# Mutations in a minibinder against ribosome-binding factor A

The target was ribosome-binding factor A from Chloroflexota.

Target sequence: MPSPLRMKRINDRFKEVLSIILLTKIKDPRLADVIVTDVKVDRELDYANIYVSAPQGHVREKEVLEALNHAAGFLKYELASEIDLRIMPKLRFFWDMTPERADRIDSLLAQLREEGSAEDEIDDNLTEENQANGSTN

Starting binder sequence: DLEEAIRLYLRYQELYTEAYRAVEKALENGGKDAGKPVRRLRKLRREYERARRRVRRLAREAQ

Modelled complex:
């Protein structure tokens, strides 16, 4: 049974290699802006759970997951050339809502700051928040 | 060159992942301390996406 440290290294390596494959070897325009946010390979190495998002948010979820599932055989083949595992796990793709939640929190905090909330105004200076002043991302 | 762009992209992917975990932890605490982690994540996301686009562009040019 692989140690937690070994599993972390497998997860990290999967994420790195898969991200590079998506950036450099996939021509499907539906996948051009996909971001791999996390990979969790199970300890039996049966499945690799791959979490993804895209800049337009969850409205892209169905399109992106369908494209990833269509490409899954190719992705598995390319991963096998870079990752030294006896048996390459089956790839499962999931949508990750955390980046959208973070964007909503940031928008709310920016709105509260404009309405007189001084939550982080003094500590962060103006550089980060001037660029986001009043605009939706 | 493409190899340097990939190395920079992987550097920002690591930083973005660390910032991502910080936001998750702040959300577990009810969101009270989420402001700074969220702003850091947003900044690193912009740099990560810029590095990602550079790799994609250079990879296309190498073909």
């Amino acid at each position: 049974m692989p140690s937690p440290l070994r599993m972390k290294r497998i997860n990290d390596r999967f994420k790195e290699v898969l991200s590079i494959i998506l950036l450099t070897k996939i021509k499907d325009p539906r996948l051009a802006d996909v971001i791999v946010t996390d990979v969790k390979v199970d300890r039996e190495l049966d499945y690799a759970n791959i979490y993804v998002s895209a800049p337009q948010g969850h409205v892209r979820e169905k399109e992106v997951l369908e494209a990833l599932n269509h490409a899954a055989g190719f992705l598995k083949y390319e991963l096998a050339s870079e990752i030294d595992l006896r048996i390459m796990p089956k790839l499962r793709f999931f949508w990750d809502m955390t980046p959208e939640r973070a964007d909503r929190i940031d928008s709310l905090l920016a709105q509260l700051r404009e309405e007189g909330s001084a939550e982080d105004e003094i500590d962060d200076n103006l550089t980060e928040e001037n660029q986001a002043n009043g605009s939706t991302n | 060159d493409l190899e340097e762009a990939i190395r920079l992209y992987l550097r920002y992917q690591e930083l973005y992942t660390e910032a991502y975990r910080a936001v998750e932890k702040a959300l577990e605490n009810g969101g009270k301390d989420a402001g700074k982690p969220v702003r850091r994540l947003r900044k690193l996301r912009r740099e990560y996406e810029r590095a990602r686009r550079r790799v994609r562009r250079l990879a296309r040019e190498a073909q």

All structures and binding outcomes described here were computed predictions, and none was measured experimentally.

## Round 1: Y20Q + Y48S + R52I

Y20Q + Y48S + R52I was predicted to bind worse than the starting design. Binder Y20 had hydrogen-bonded to target D96 and T98, Y48 had rested on target I35, and R52 had touched target L23 and D33 while bonding to the A32 backbone. The variant could not be placed reliably, and no single mutation could be blamed.

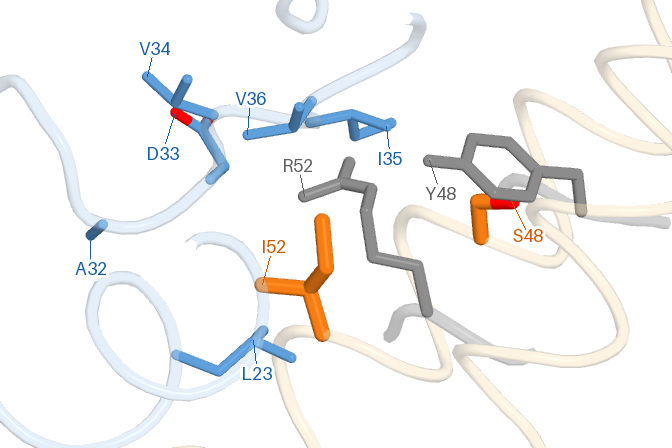
R52I and Y48S near target L23, A32, D33 and I35, with old side chains gray, new ones orange and target residues blue. In every panel, a dashed line is a polar contact in that particular model; some don't hold up in repeat predictions, and the text doesn't count them.

## Round 2: L27F + R46V + Y48W

L27F + R46V + Y48W came out about level with the start in the prediction and was not kept. Phenylalanine extended binder position 27 from target I105 to T98 and R101, tryptophan preserved the contact with target I35, and position 46 stayed off the interface. The larger side chains brought no evident net benefit.

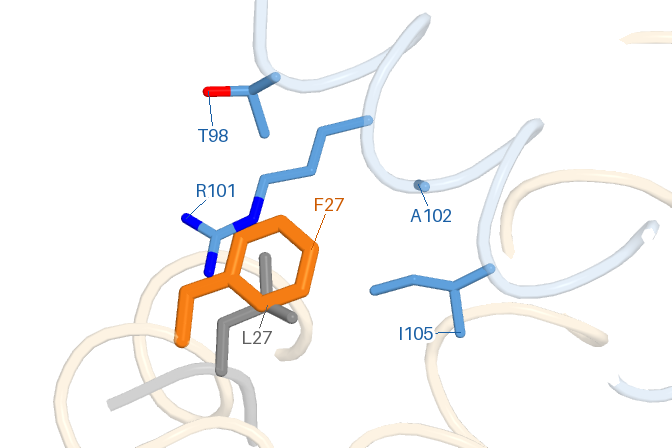
L27F beside target T98, R101 and I105.

## Round 3: Y9D + Y16V + T17E

Y9D + Y16V + T17E greatly underperformed the start in silico. On the binder's first helix, Y9 had lain against target S19 and L23, Y16 had grazed target P99, and T17 had hydrogen-bonded to target K15. No dependable complex emerged, but putting a carboxylate in place of a ring beside leucine was a plausible cost.

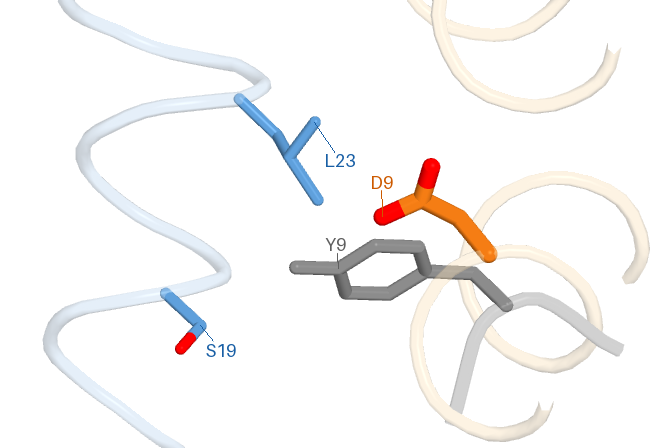
Y9D beside target S19 and L23.

## Round 4: L10K + Y20W + K36M

With L10K + Y20W + K36M, the binder came out behind the start in the prediction. Binder L10 had contacted target E16 and I20, and Y20 had fitted against target T37, T98 and P99, whereas K36 had no regular partner. Lost nonpolar contact or tryptophan's bulk may have mattered, although the variant's placement was too uncertain to tell.

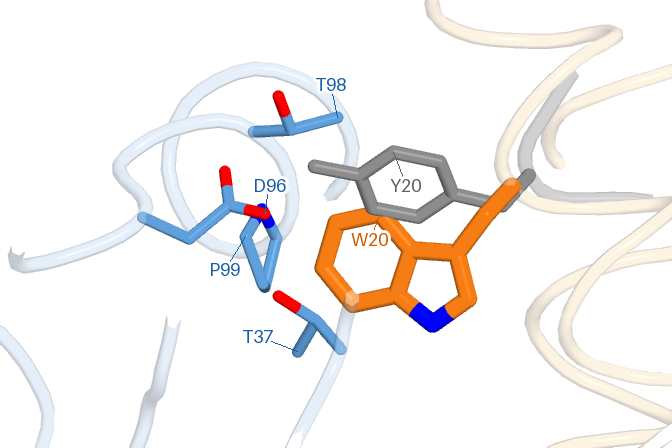
Y20W among target T37, D96, T98 and P99.

## Round 5: Y9F + K36R + R56K

Y9F + K36R + R56K left predicted binding essentially unchanged, so the start remained the best design so far. Binder F9 still met target S19 and L23, suggesting that the hydroxyl was dispensable. K56 reproduced arginine's contacts with target L23 and A32, including the backbone hydrogen bond, and R36 only brushed target L126.

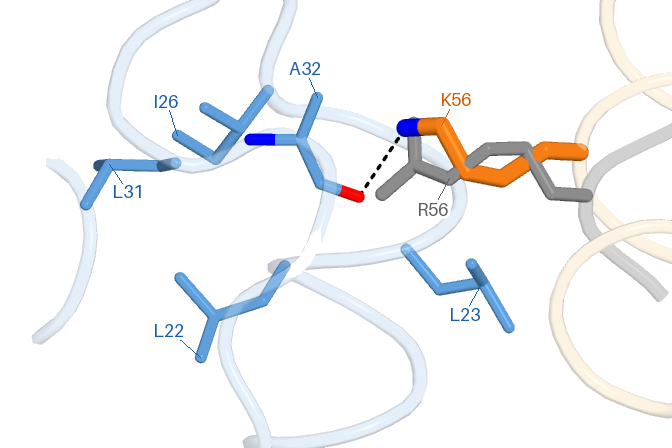
R56K near target L23 and A32.

## Round 6: R52Y + R56P

R52Y + R56P was predicted to bind far worse than the start. Both binder arginines had leaned on target L23 and hydrogen-bonded to the A32 backbone. The variant had no trustworthy binding arrangement. Proline, which lacks a backbone amide hydrogen, may have disrupted the second helix.

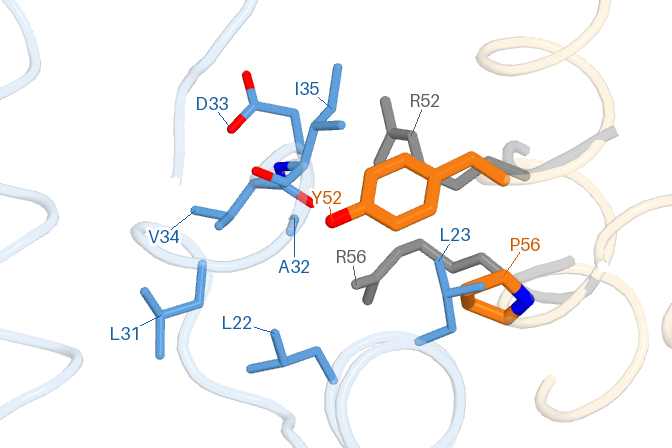
R52Y and R56P overlaid on the earlier design's pose, near target L23, A32 and D33.

## Round 7: Y20I + D33G

Y20I + D33G outperformed the start in silico and became the best design so far. Binder I20 kept contact with target T37 and T98 while giving up tyrosine's hydrogen bonds, and binder T17 gained packing against target K15. Position 33, in the binder's loop, had no lasting target contact. A compact nonpolar side chain may have fitted better, or glycine may have eased the turn.

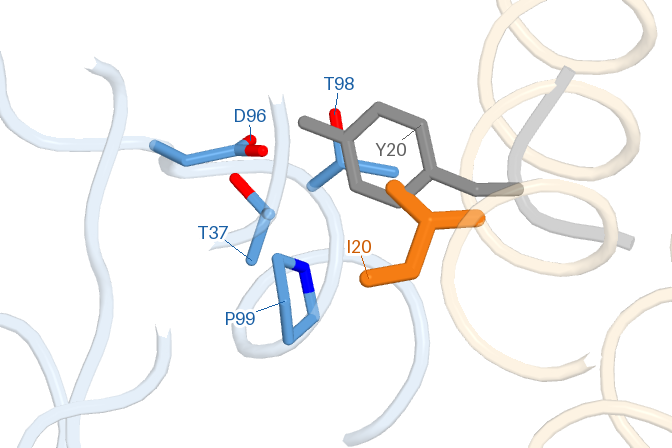
Y20I among target T37, D96, T98 and P99.

## Round 8: L10A + Q13S + L27R + R42E

L10A + Q13S + L27R + R42E came out far behind the best design so far in the prediction. The first two mutations shortened side chains that had reached target K15, E16, S19 and I20. L27R introduced a positive charge where leucine had touched target R101, and R42E reversed a charge paired with target D106. Repulsion was plausible, but no reliable structure was available to show it.

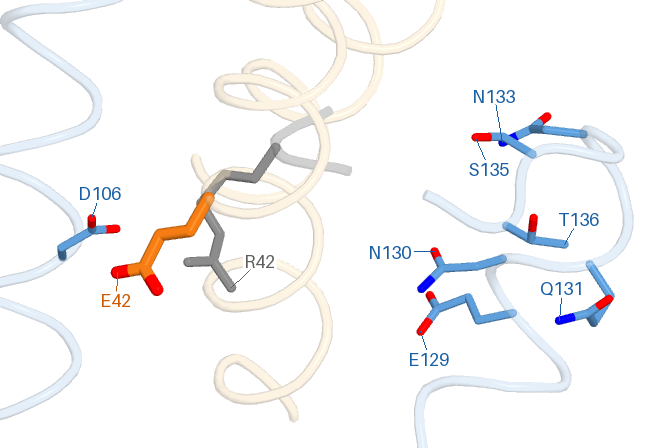
R42E with target D106, E129, N130 and Q131.

## Round 9: P37A

P37A alone was predicted to bind better and was carried forward. Neither residue made steady contact with the target, so direct interactions did not explain the gain. Alanine probably regularized the binder's second helix, and the binder shifted on the target.

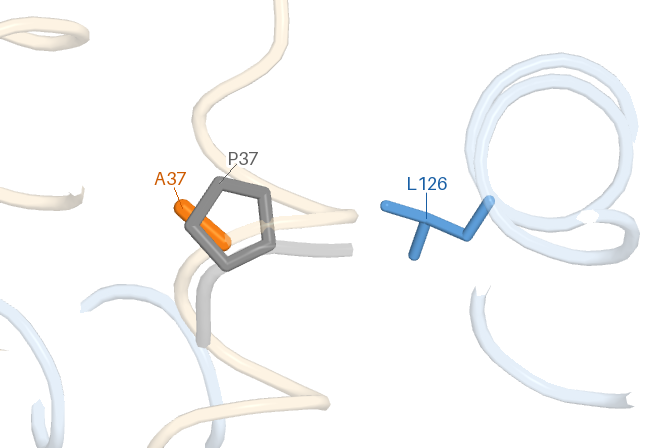
P37A with target L126.

## Round 10: Y9D + R52L + V55W

In silico, Y9D + R52L + V55W underperformed the best design so far by a wide margin. All three original binder residues had touched target L23. The variant's position was unresolved, but charge at 9 or crowding at 55 could have spoiled this nonpolar cluster. Y9D had now appeared in two large losses, neither time alone.

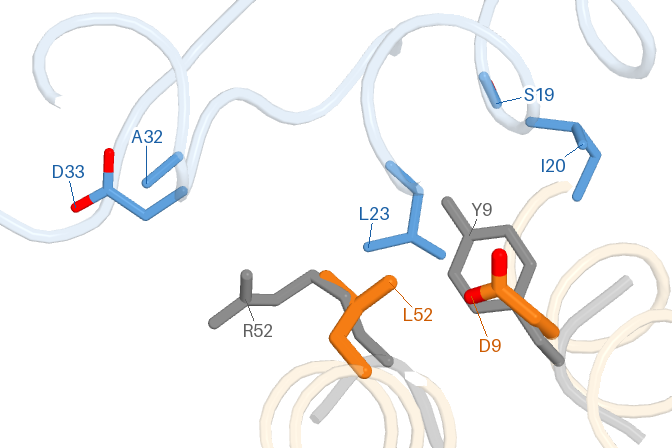
Y9D and R52L overlaid on the earlier design's pose, near target S19, I20, L23 and A32.

## Round 11: Y16I + T17K

Y16I + T17K was predicted to bind much worse than the best design so far. The binder docked differently, and position 16 lost its contact with target I35. Binder K17 formed a salt bridge with target D38 and a hydrogen bond to the T37 backbone, but lay close to the like charge of target K15, threonine's former partner. The new bonds apparently did not offset these costs.

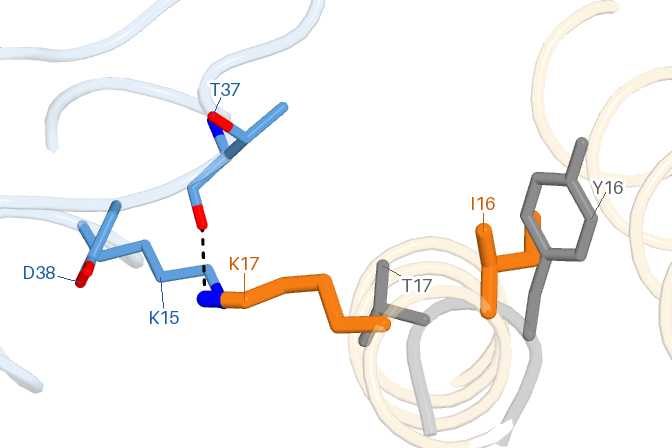
T17K and Y16I near target K15, T37 and D38, with the old binder overlaid on the new pose.

## Round 12: Q13R

The single mutation Q13R put the binder far behind in the prediction. Glutamine had rested against target K15 and hydrogen-bonded to S19. In a different binding arrangement, arginine instead met target T37 and P99 and paired with D96. The original site therefore seemed to suit a neutral polar side chain better than a long positive one beside lysine.

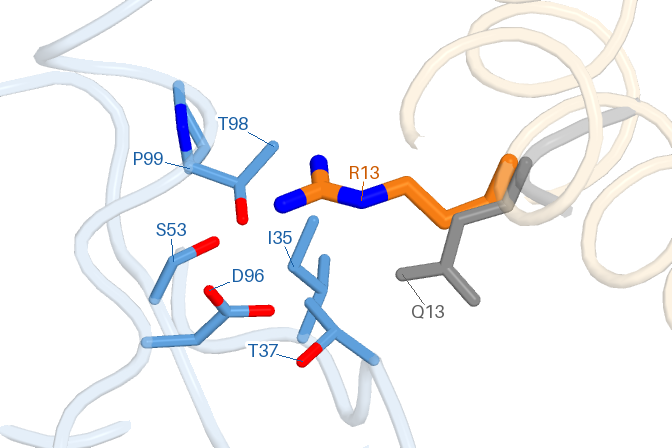
Q13R near target T37, D96 and P99, with the old binder overlaid on the new pose.

## Round 13: Y9F + T17I + K36R

Y9F + T17I + K36R came out ahead in the prediction, and all three mutations were kept. Binder I17 traded threonine's hydrogen bond to target K15 for contact with I35, while retaining T37. F9 stayed on target S19 and L23, and R36 had no steady partner.

As the binder shifted, its E14 paired with target K15 and its R21 bonded to the target T37 backbone, although some packing was lost elsewhere. Because Y9F and K36R had been part of a neutral combination in round 5, nonpolar packing by I17 on the target strand was the likeliest cause, though it was not isolated.

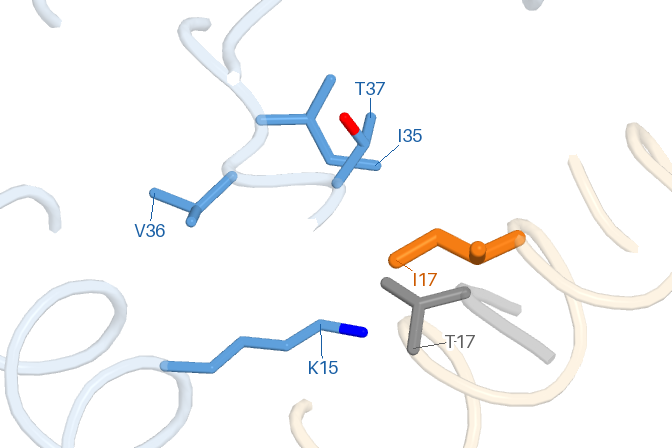
T17I beside target K15, I35 and T37.

## Round 14: G31R + R39K + R52F + A59Q

G31R + R39K + R52F + A59Q heavily underperformed the new best design so far in silico. The binder sat differently, with F52 on target I35 in place of arginine's contacts at L23, A32 and D33. Binder position 59 moved from target T24 to a hydrogen bond with the L23 backbone. Positions 31 and 39 had no stable target contacts, although losing the loop glycine could have acted indirectly.

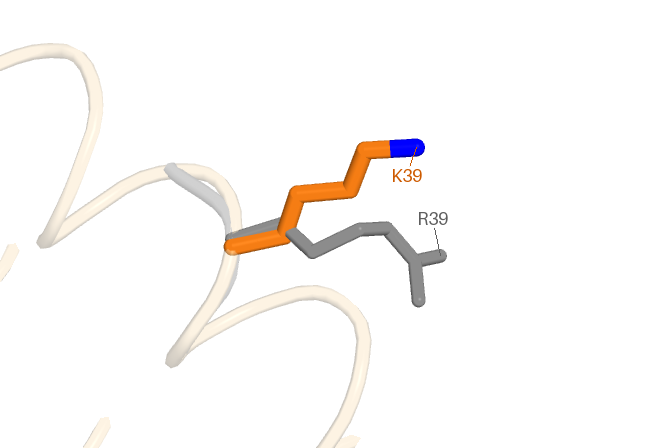
R39K, with the old binder overlaid on the new pose and no target residue near enough to draw.

## Round 15: I20Y + R52E

For I20Y + R52E, binding was predicted to be far worse. The restored tyrosine touched target T98, R101, A102 and I105 in a shifted complex, while E52 lost arginine's contacts. The bond from binder R21 to target T37 also disappeared. Glutamate may have been unwelcome near target D33, but tyrosine's bulk could equally have displaced the binder.

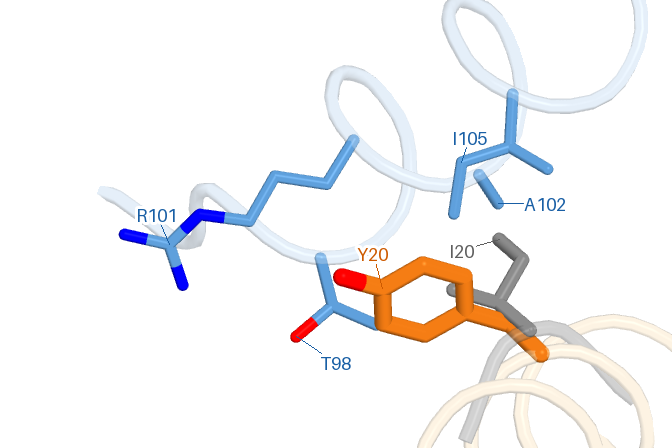
I20Y near target T98, R101, A102 and I105, with the old binder overlaid on the new pose.

## Round 16: I20D + R45Y

I20D + R45Y fell far behind the best design so far in the prediction. Binder D20 kept target T98 but lost P99, and Y45 touched target P55 where arginine had formed salt bridges with D103 and D106. The binder shifted, perhaps penalized both for a carboxylate at a packing position and for less positive charge facing the acidic helix.

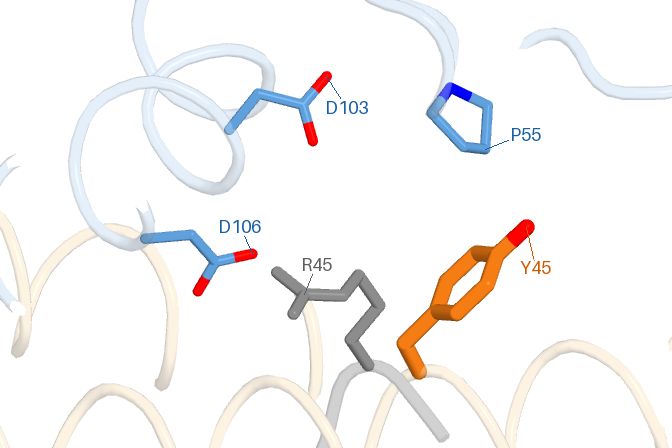
R45Y with target P55, D103 and D106.

## Round 17: I6K + E24V + L41K + R52A

I6K + E24V + L41K + R52A was predicted to bind better and became the best design so far. Binder K41 kept leucine's contact with target A102 and took over the salt bridges to D103 and D106 from binder R45. V24 packed against target R101 and A102, giving up a salt bridge to R101, and K6 still lay on target I20.

Binder A52 retained target L23, while binder R56 regained its bond to the target A32 backbone. Arginine at 52 was thus dispensable in this setting, although the gain could not be assigned to any one mutation.

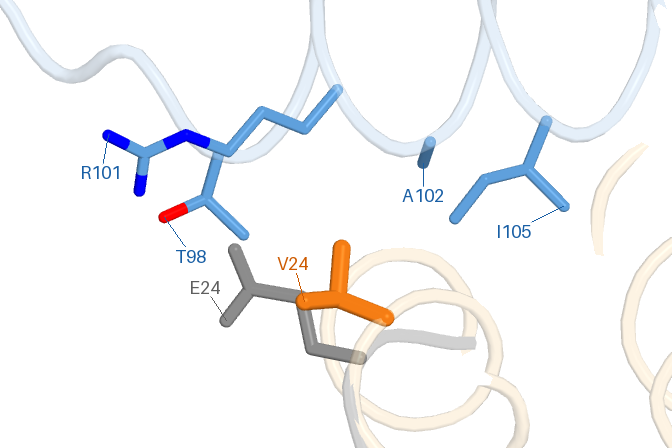
E24V beside target T98, R101 and A102.

## Round 18: K6M + F9W + A34I

K6M + F9W + A34I performed on a par with the best design so far in silico and was not retained. Binder M6 and W9 kept their predecessors' partners, and I34 reached target I105 and L109, where alanine had only skimmed L109. Binder A52 lost target L23, so gains and losses in packing may have cancelled.

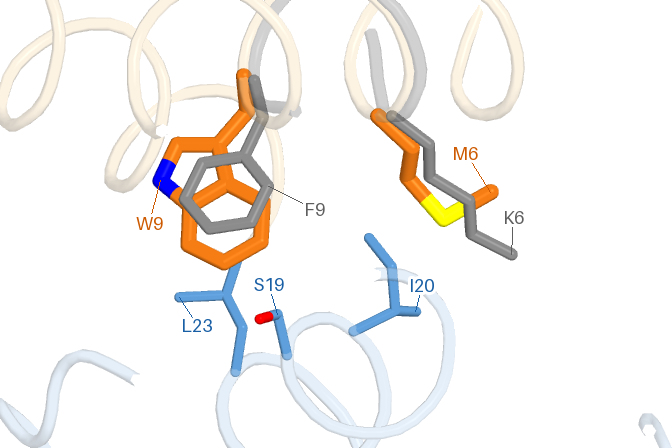
F9W and K6M beside target S19, I20 and L23.

## The resulting design: I6K + Y9F + T17I + Y20I + E24V + D33G + K36R + P37A + L41K + R52A

The design from round 17 was the best overall. It was predicted to bind far better than the start, with a confidently modelled interface.

Final binder sequence: DLEEAKRLFLRYQELYIEAIRAVVKALENGGKGAGRAVRRKRKLRREYERAARRVRRLAREAQ

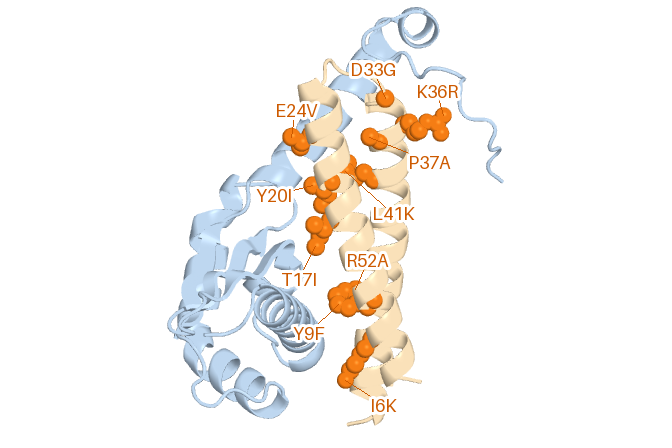
The whole final complex, with the target pale blue, the binder pale orange and side chains that differ from the start as orange spheres.

## What the predictions favored

Against the target helix bearing S19, I20 and L23, the predictions favored an aromatic residue at binder position 9, supported by L10 and V55. Neutral Q13 bonded to target S19, E14 paired with target K15, and either arginine or lysine at 56 reached the target A32 backbone.

On the target strand at I35 and T37, the preferred binder offered nonpolar I17, aromatic Y16 and Y48, and a hydrogen bond from R21 to the target backbone. Along the target helix from T98 to L109, it presented aliphatic residues at 20, 23, 24, 27 and 38, with positive charges at 41 and 42 facing the acidic patch of target D103 and D106. Away from the interface, alanine was preferred to proline at 37.

The clearest thing to avoid was arginine at binder position 13. Combined mutations also argued, less directly, against acidic residues at 9, 20, 42 and 52, either charge at 17, large rings at 20, bulky hydrophobic residues at 52 and proline at 56. Added contacts or salt bridges did not by themselves ensure better predicted binding, particularly when the binder docked differently.